# Side-chain substitutions in a minibinder against a nucleotidyl transferase domain

The target was a polymerase nucleotidyl transferase domain-containing protein from Microbacteriaceae.

Target sequence: MSTTAQQASAPRPPGRGETLDVVVARAGDLRRALAPLGARSISVFGSVARRSERPDSDVDLLVDLEADVGLFALLRMQGIAQEILGMSVDLVPRADVKADIAKSIAKDEIRL

Starting binder sequence: PSTPLEMMEYYFGMDIEDIARRAAKEIRARKSEEAREEAFEFLREVFPEDYDELRRLVKALLQ

Folding the sequences together gives this model.
């Protein structure tokens, strides 16, 4: 009698950190797509970086931008990141983030 | 934050009027009606819940 090594992939609980692995696997694609638009570096932060996200959490990405990146370029980068990841993304410029949020980011930021 | 506008307020303290001013500055630099129309279509894609008000504010700034 065969064992049931047929453990199909059971649904995993939300917020267990699977999303971080997806983001890390796509880091090269993110860098290649966003650098021409002015992204000097990209990090992940927030619940995905802590592996505590809920299933409906946005992916929080932090970017360091070249000086002349405007609103439309930023929003376009966000859309591109969403297409690459297949998930909702909040794309946040490091230079513009409110101070209390910057402190929180520093605790869990992971460079991609 | 559940909408893109709410995200901008949460992370940057920007309200819809701030977004409209930045958008108007960039749209004013667009040289053709086609390019401006494409910019408005892009705003509609990004801010679907708030587009009617955002468009009104941007149009007023471009006068």

All structures and binding effects described here were computed, and experiments might show something different.

Round 1. The starting binder served as the template for D15N, which exchanged a carboxylate for an amide. Asp15 lay in the loop after the binder's first helix and had no steady contact with the target. By the model, binding was about as likely as before, and the substitution was not kept. Asn15 also stayed clear of the target, so the charge here probably mattered little.

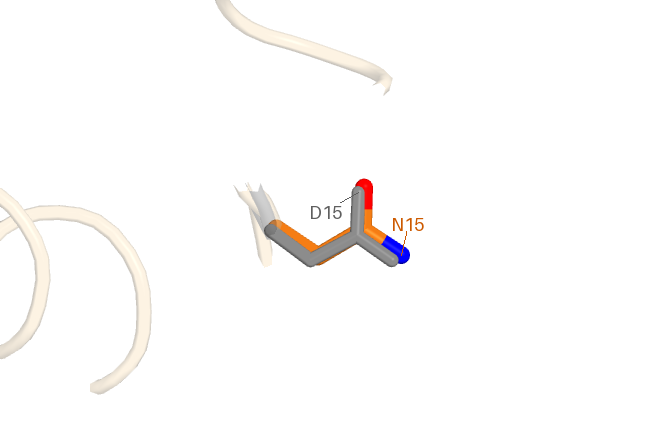
The D15N site, with no target residue near enough to draw; close-ups show the old side chain in gray, the new one in orange and target residues in blue. Throughout, dashed lines are the polar contacts of just the one model drawn; a bond that most other predictions lack is treated as absent in the text.

Round 2. V46L lengthened a side chain in the binder's third helix, where Val46 packed against the target's Leu75. The model rated the variant far less likely to bind. Leu46 still touched Leu75, so the contacts alone did not explain the drop; the site may have suited the shorter, β-branched valine.

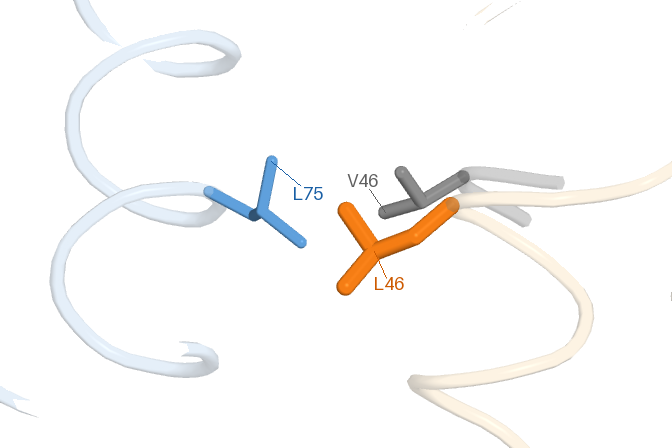
V46L beside target Leu75.

Round 3. Also in the third helix, A39G removed the methyl group with which Ala39 rested on the target's Phe72. Binding became less likely in the model. Gly39 only grazed the ring. The cost probably came from losing a small, close-fitting nonpolar contact, and perhaps from glycine's weaker tendency to form a helix.

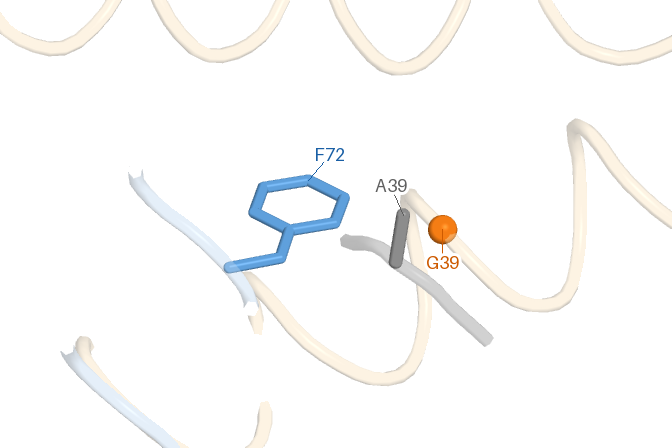
A39G beside target Phe72.

Round 4. F42Y added a hydroxyl to Phe42, a third-helix residue that lay against the target's Phe72, Leu75 and Arg76. According to the model, this design was less likely to bind. Tyr42 still packed on Phe72 and Leu75 and formed hydrogen bonds to the backbone of Leu75 and Arg76, but no longer packed on Arg76. The new bonds apparently did not repay the cost of fitting a polar group into this patch.

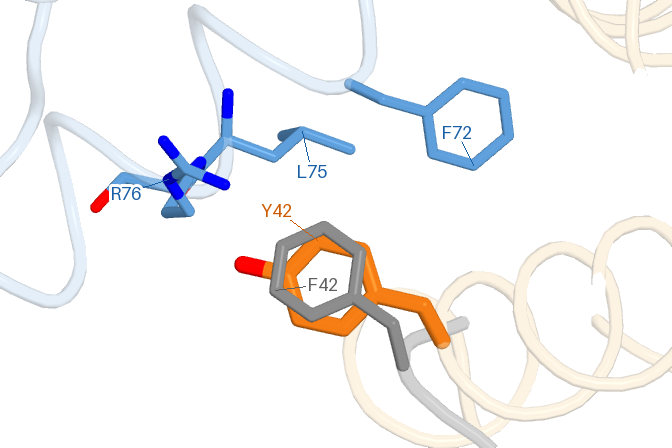
F42Y with target Phe72, Leu75 and Arg76.

Round 5. In the binder's first helix, Tyr10 packed on the target's Ile101 and hydrogen-bonded to Lys98 through its own backbone. Y10L replaced its ring with an aliphatic branch. The predicted likelihood of binding fell sharply. Leu10 merely brushed Lys98, and the neighboring Tyr11 lost its hydrogen bond to the target's Asp60. The ring may have held this stretch of helix in position for its polar contacts.

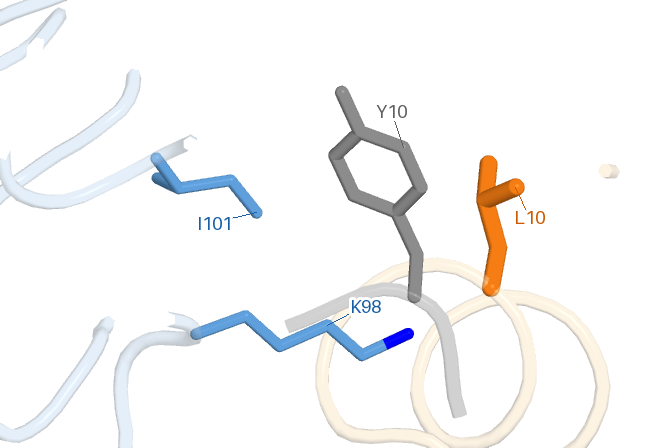
Y10L with target Lys98 and Ile101.

Round 6. L43I moved the branch point of Leu43, which met the target's Phe72 from the third helix. The model judged the isomer much less likely to bind. Ile43 still packed on Phe72, leaving no obvious cause among the contacts. Branching next to the backbone may have crowded the helix or altered the fit around the ring.

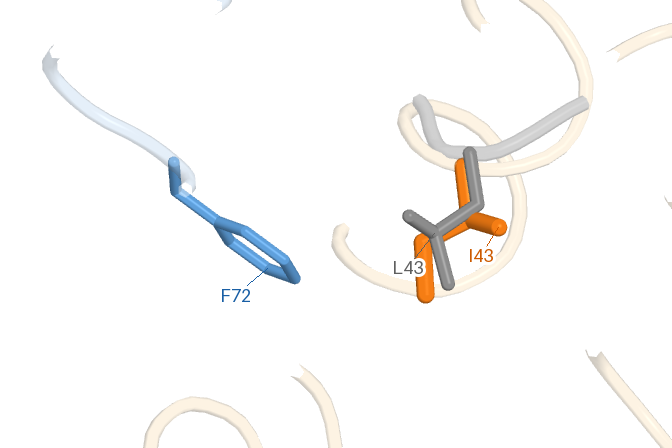
L43I beside target Phe72.

Round 7. F47V shrank Phe47, which reached the target's Leu75 from the loop after the third helix. By the model, the variant was more likely to bind, and it became the template. Val47 made no steady target contact, but the binder's Met8 now packed on the target's Leu71 and Leu75, while the binder's Arg22 left Leu71. Removing the ring plausibly let the flexible methionine settle against the leucines.

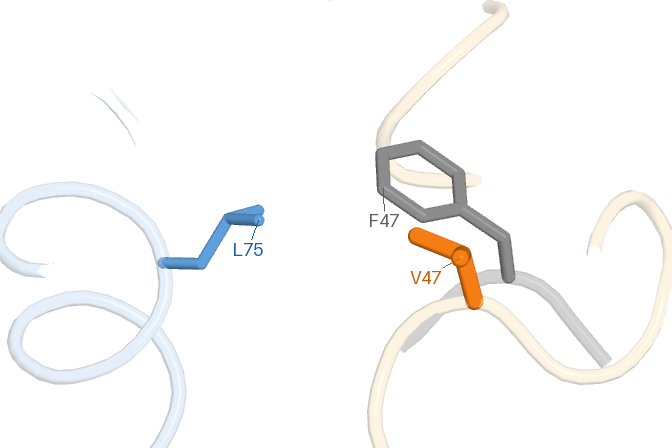
F47V beside target Leu75.

Round 8. F12M placed a flexible chain in the first helix, where Phe12 had packed on the target's Val92, Pro93 and Asp96. Binding was predicted to be more likely, and the new template carried both F47V and F12M. Met12 kept Pro93 and Asp96 but gave up Val92. Elsewhere, the binder's Ser2 gained hydrogen bonds to the target's Asp58 and Asp90, and its Arg22 returned to the target's Leu71. The slimmer side chain may have allowed the binder to seat better.

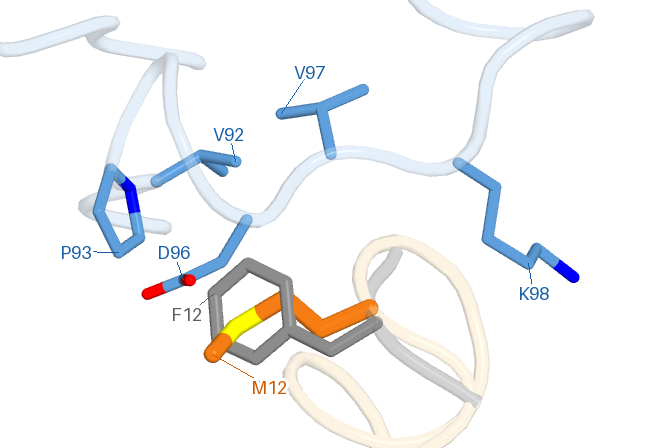
F12M with target Val92, Pro93, Asp96, Val97 and Lys98.

Round 9. I27M unbranched Ile27, a second-helix residue in contact with the target's Phe72. The model found binding about equally likely, and the template stood. Met27 packed on the same ring, suggesting some freedom of shape here. The binder's Ser2 lost its hydrogen bonds without evident cost.

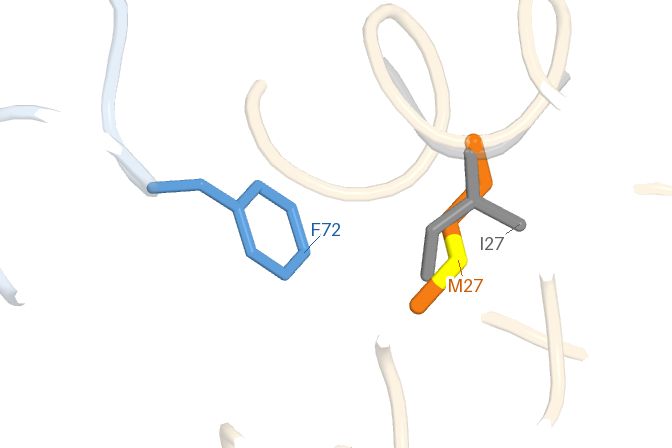
I27M beside target Phe72.

Round 10. E26R reversed a charge in the second helix. Glu26 packed on the target's Gly70, Leu71 and Phe72 and hydrogen-bonded to the backbone of the latter two. The variant was far less likely to bind, by the model. Arg26 retained only the packing on Phe72; the binder also lost its Ser2 bonds and Met8's contact with the target's Leu75. A carboxylate can accept hydrogen bonds from backbone NH groups exposed at the start of a helix, and arginine, a donor, presumably could not fill that role.

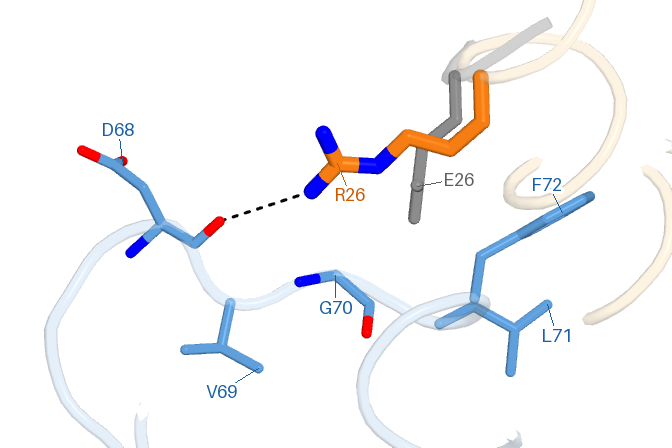
E26R with target Asp68, Val69, Gly70, Leu71 and Phe72.

Round 11. Y11R altered a first-helix residue that packed on the target's Phe45, Asp90, Val92 and Ile101, hydrogen-bonded to Asp60, and formed a backbone-to-backbone bond with Lys98. In the model, binding grew less likely. Arg11 made salt bridges to Asp60 and Asp90 and kept Phe45, Val92 and the Lys98 bond, but the Ile101 contact and the binder's Ser2 bonds disappeared. Charged groups are costly to strip of water, and this partly nonpolar site seemed better served by a ring with a polar tip.

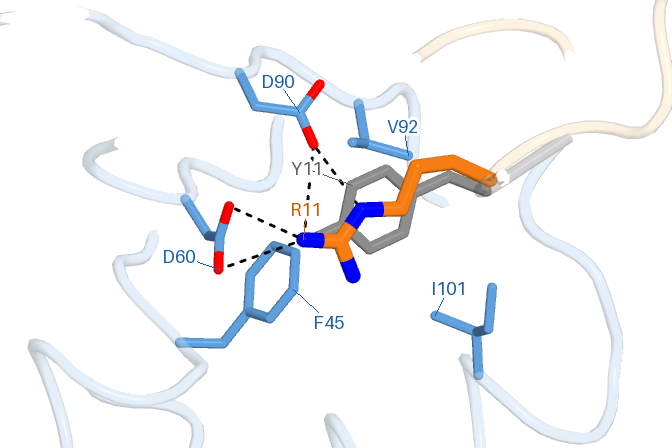
Y11R with target Phe45, Asp60, Asp90, Val92 and Ile101.

Round 12. E49D shortened Glu49, which sat in the binder's fourth helix without a steady target contact. The modelled chance of binding hardly moved, and the substitution was set aside. Asp49 likewise had no partner on the target. The binder's Ser2 bonds were again absent, suggesting that they were dispensable.

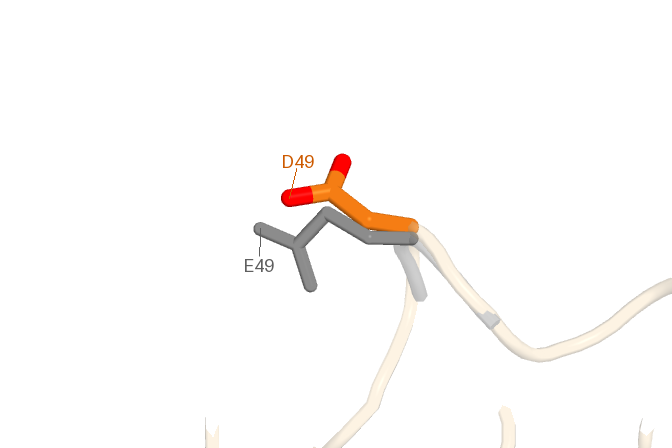
The E49D site, with no target residue near enough to draw.

Round 13. E26H put an imidazole in place of the second-helix carboxylate that bonded to the backbone of the target's Leu71 and Phe72. The model considered this variant less likely to bind. His26 packed on Gly70 and Phe72 and kept the bond to Leu71 only. The binder's Ala23 lost contact with Phe72, and the Ser2 bonds lapsed. Histidine can accept a hydrogen bond, which may explain why it fared better than arginine yet fell short of glutamate.

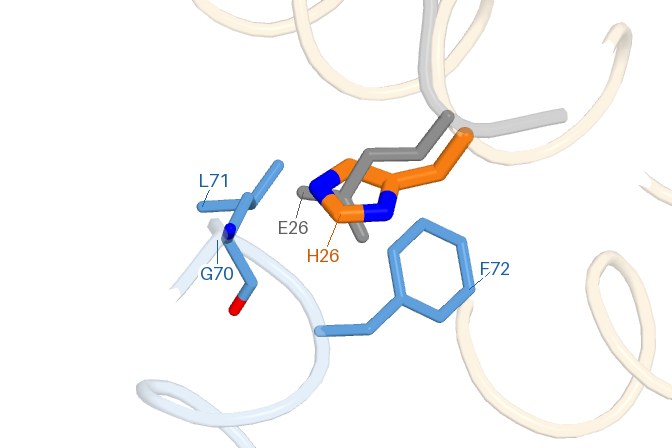
E26H with target Gly70, Leu71 and Phe72.

Round 14. I27T introduced a smaller, polar residue where the second helix's Ile27 touched the target's Phe72. Binding remained about as likely by the model, so the template was retained. Thr27 scarcely reached the ring, and the binder's Ser2 and Met8 parted from the target's Asp90 and Leu75, respectively. Together with round 9, this suggested that position 27 contributed little.

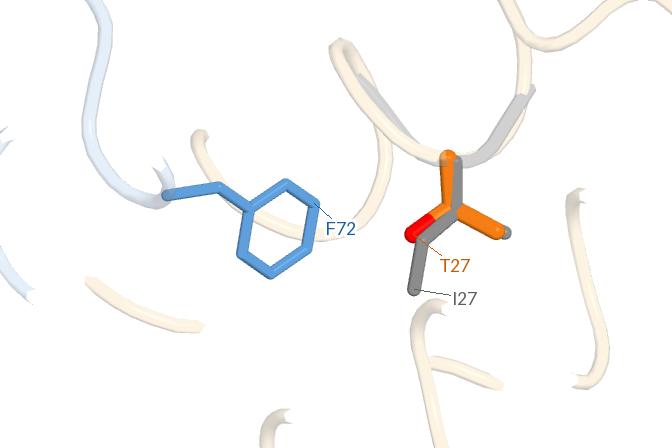
I27T beside target Phe72.

Round 15. A39F put a phenyl ring on Ala39, the small third-helix residue facing the target's Phe72. The model made binding much less likely. Phe39 packed on Phe72, and new contacts appeared: the binder's Met14 with the target's Leu71, and its Ile19 with Leu71 and Phe72. However, the binder's Glu26 left the target's Gly70, and the Ser2 bonds were lost. The added bulk probably displaced the interface. With glycine also disfavored, the space appeared to fit about a methyl group.

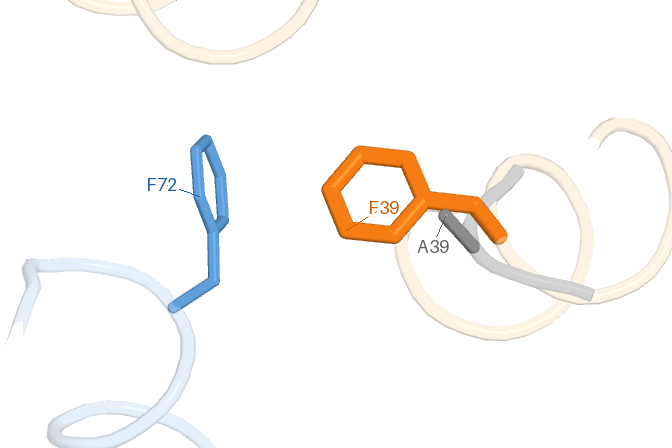
A39F beside target Phe72.

Round 16. F42K substituted a charged chain for the third-helix ring that spanned the target's Phe72, Leu75 and Arg76. This design was predicted to be far less likely to bind. Lys42 touched only Phe72, and the binder lost its Ser2 bonds and Met8's packing on Leu75. Lysine offered less nonpolar surface and may have been repelled by Arg76. As with tyrosine, added polarity seemed unwelcome.

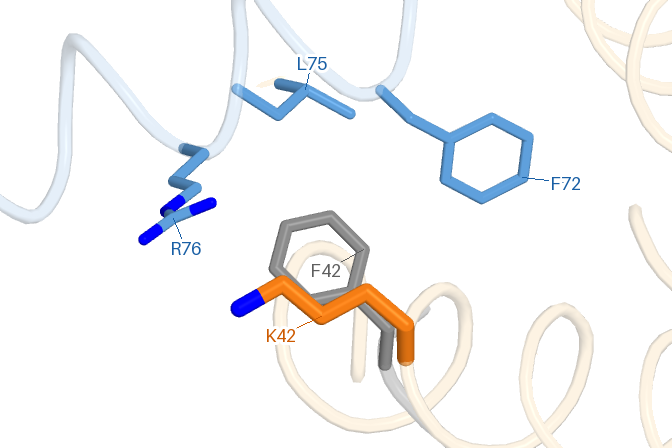
F42K with target Phe72, Leu75 and Arg76.

Round 17. A23Y enlarged Ala23, which packed on the target's Phe72 from the second helix. By the model, the likelihood of binding declined. Tyr23 reached the target's Leu71 as well as Phe72, but the binder's Leu43 lost Phe72 and the Ser2 bonds went too. The large ring may have wedged apart the residues surrounding Phe72.

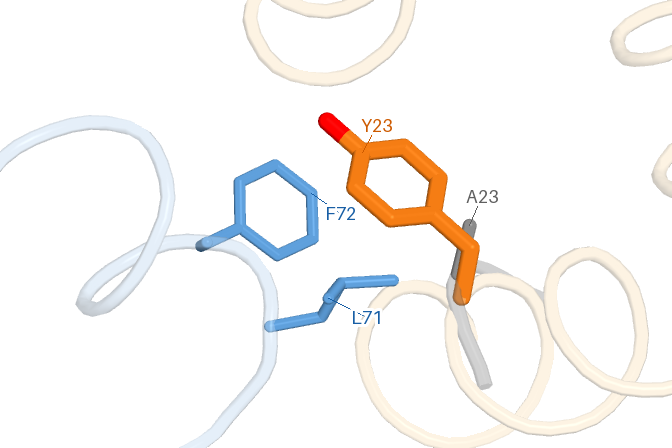
A23Y with target Leu71 and Phe72.

Round 18. S2M removed the hydroxyl of Ser2, which hydrogen-bonded to the target's Asp58 and Asp90 from the binder's N-terminal loop. The variant was neither clearly more nor clearly less likely to bind in the model, and was not adopted. Met2 bonded only to Asp58, through its own backbone. This direct test supported the inference that the serine's bonds added little.

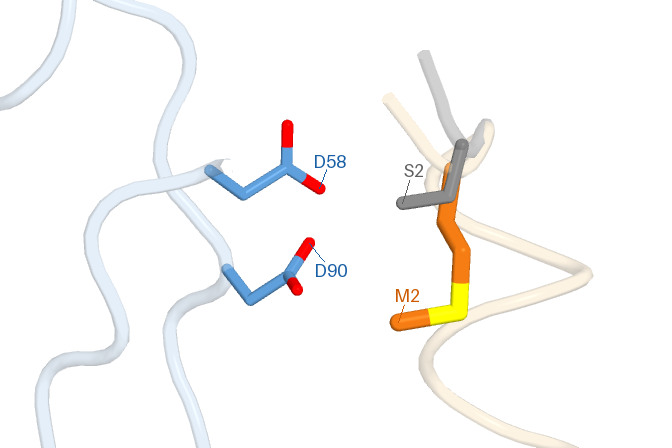
S2M with target Asp58 and Asp90.

Round 19. A29K added a positive charge at Ala29, a second-helix position with no steady target contact. The predicted likelihood of binding was essentially unchanged, as was the template. Lys29 found no target partner and probably pointed into solvent; the binder's Ser2 bonds were again missing.

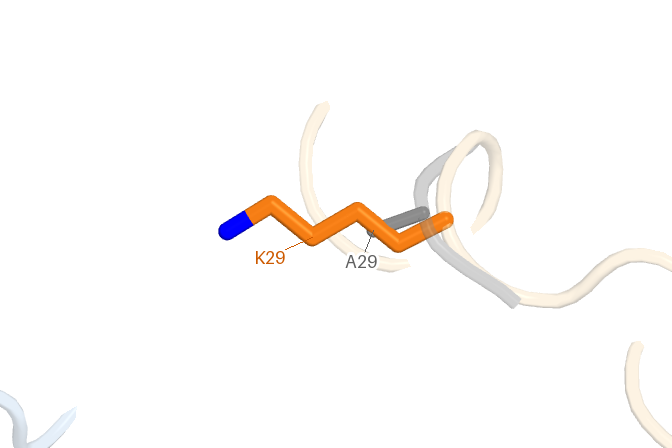
The A29K site, with no target residue near enough to draw.

The best design was the template from round 8, carrying F47V and F12M. By the model, it was far more likely to bind than the starting design. Its interface was predicted with confidence and included a salt bridge from the binder's Arg22 to the target's Asp96.

Final binder sequence: PSTPLEMMEYYMGMDIEDIARRAAKEIRARKSEEAREEAFEFLREVVPEDYDELRRLVKALLQ

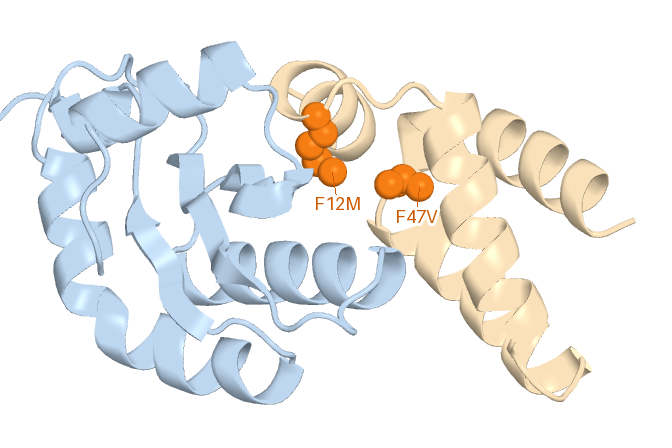
The final complex, with the target in pale blue, the binder in pale orange and the side chains that differ from the start as orange spheres.

The predictions favored a binder that engaged two regions of this target. Around the target's Leu71, Phe72 and Leu75, they favored closely fitted nonpolar side chains: alanine at binder positions 23 and 39, phenylalanine at 42, leucine at 43 and valine at 46. Glutamate at 26 was preferred for bonding to the target's backbone, and valine at 47 outperformed phenylalanine, perhaps by making room for the binder's Met8. In the region lined by the target's Phe45, Asp60, Asp90, Val92, Pro93, Lys98 and Ile101, they favored tyrosines at binder positions 10 and 11 and methionine at 12. Binder positions 2, 15, 27, 29 and 49 tolerated the substitutions tried.

The predictions disfavored extra bulk at 23, 39 and 46, glycine at 39, β-branching at 43, polar groups at 42, arginine or histidine at 26, and loss of the ring at 10 or 11. New hydrogen bonds, salt bridges or packing contacts did not make predicted binding more likely when they came at the expense of this fit.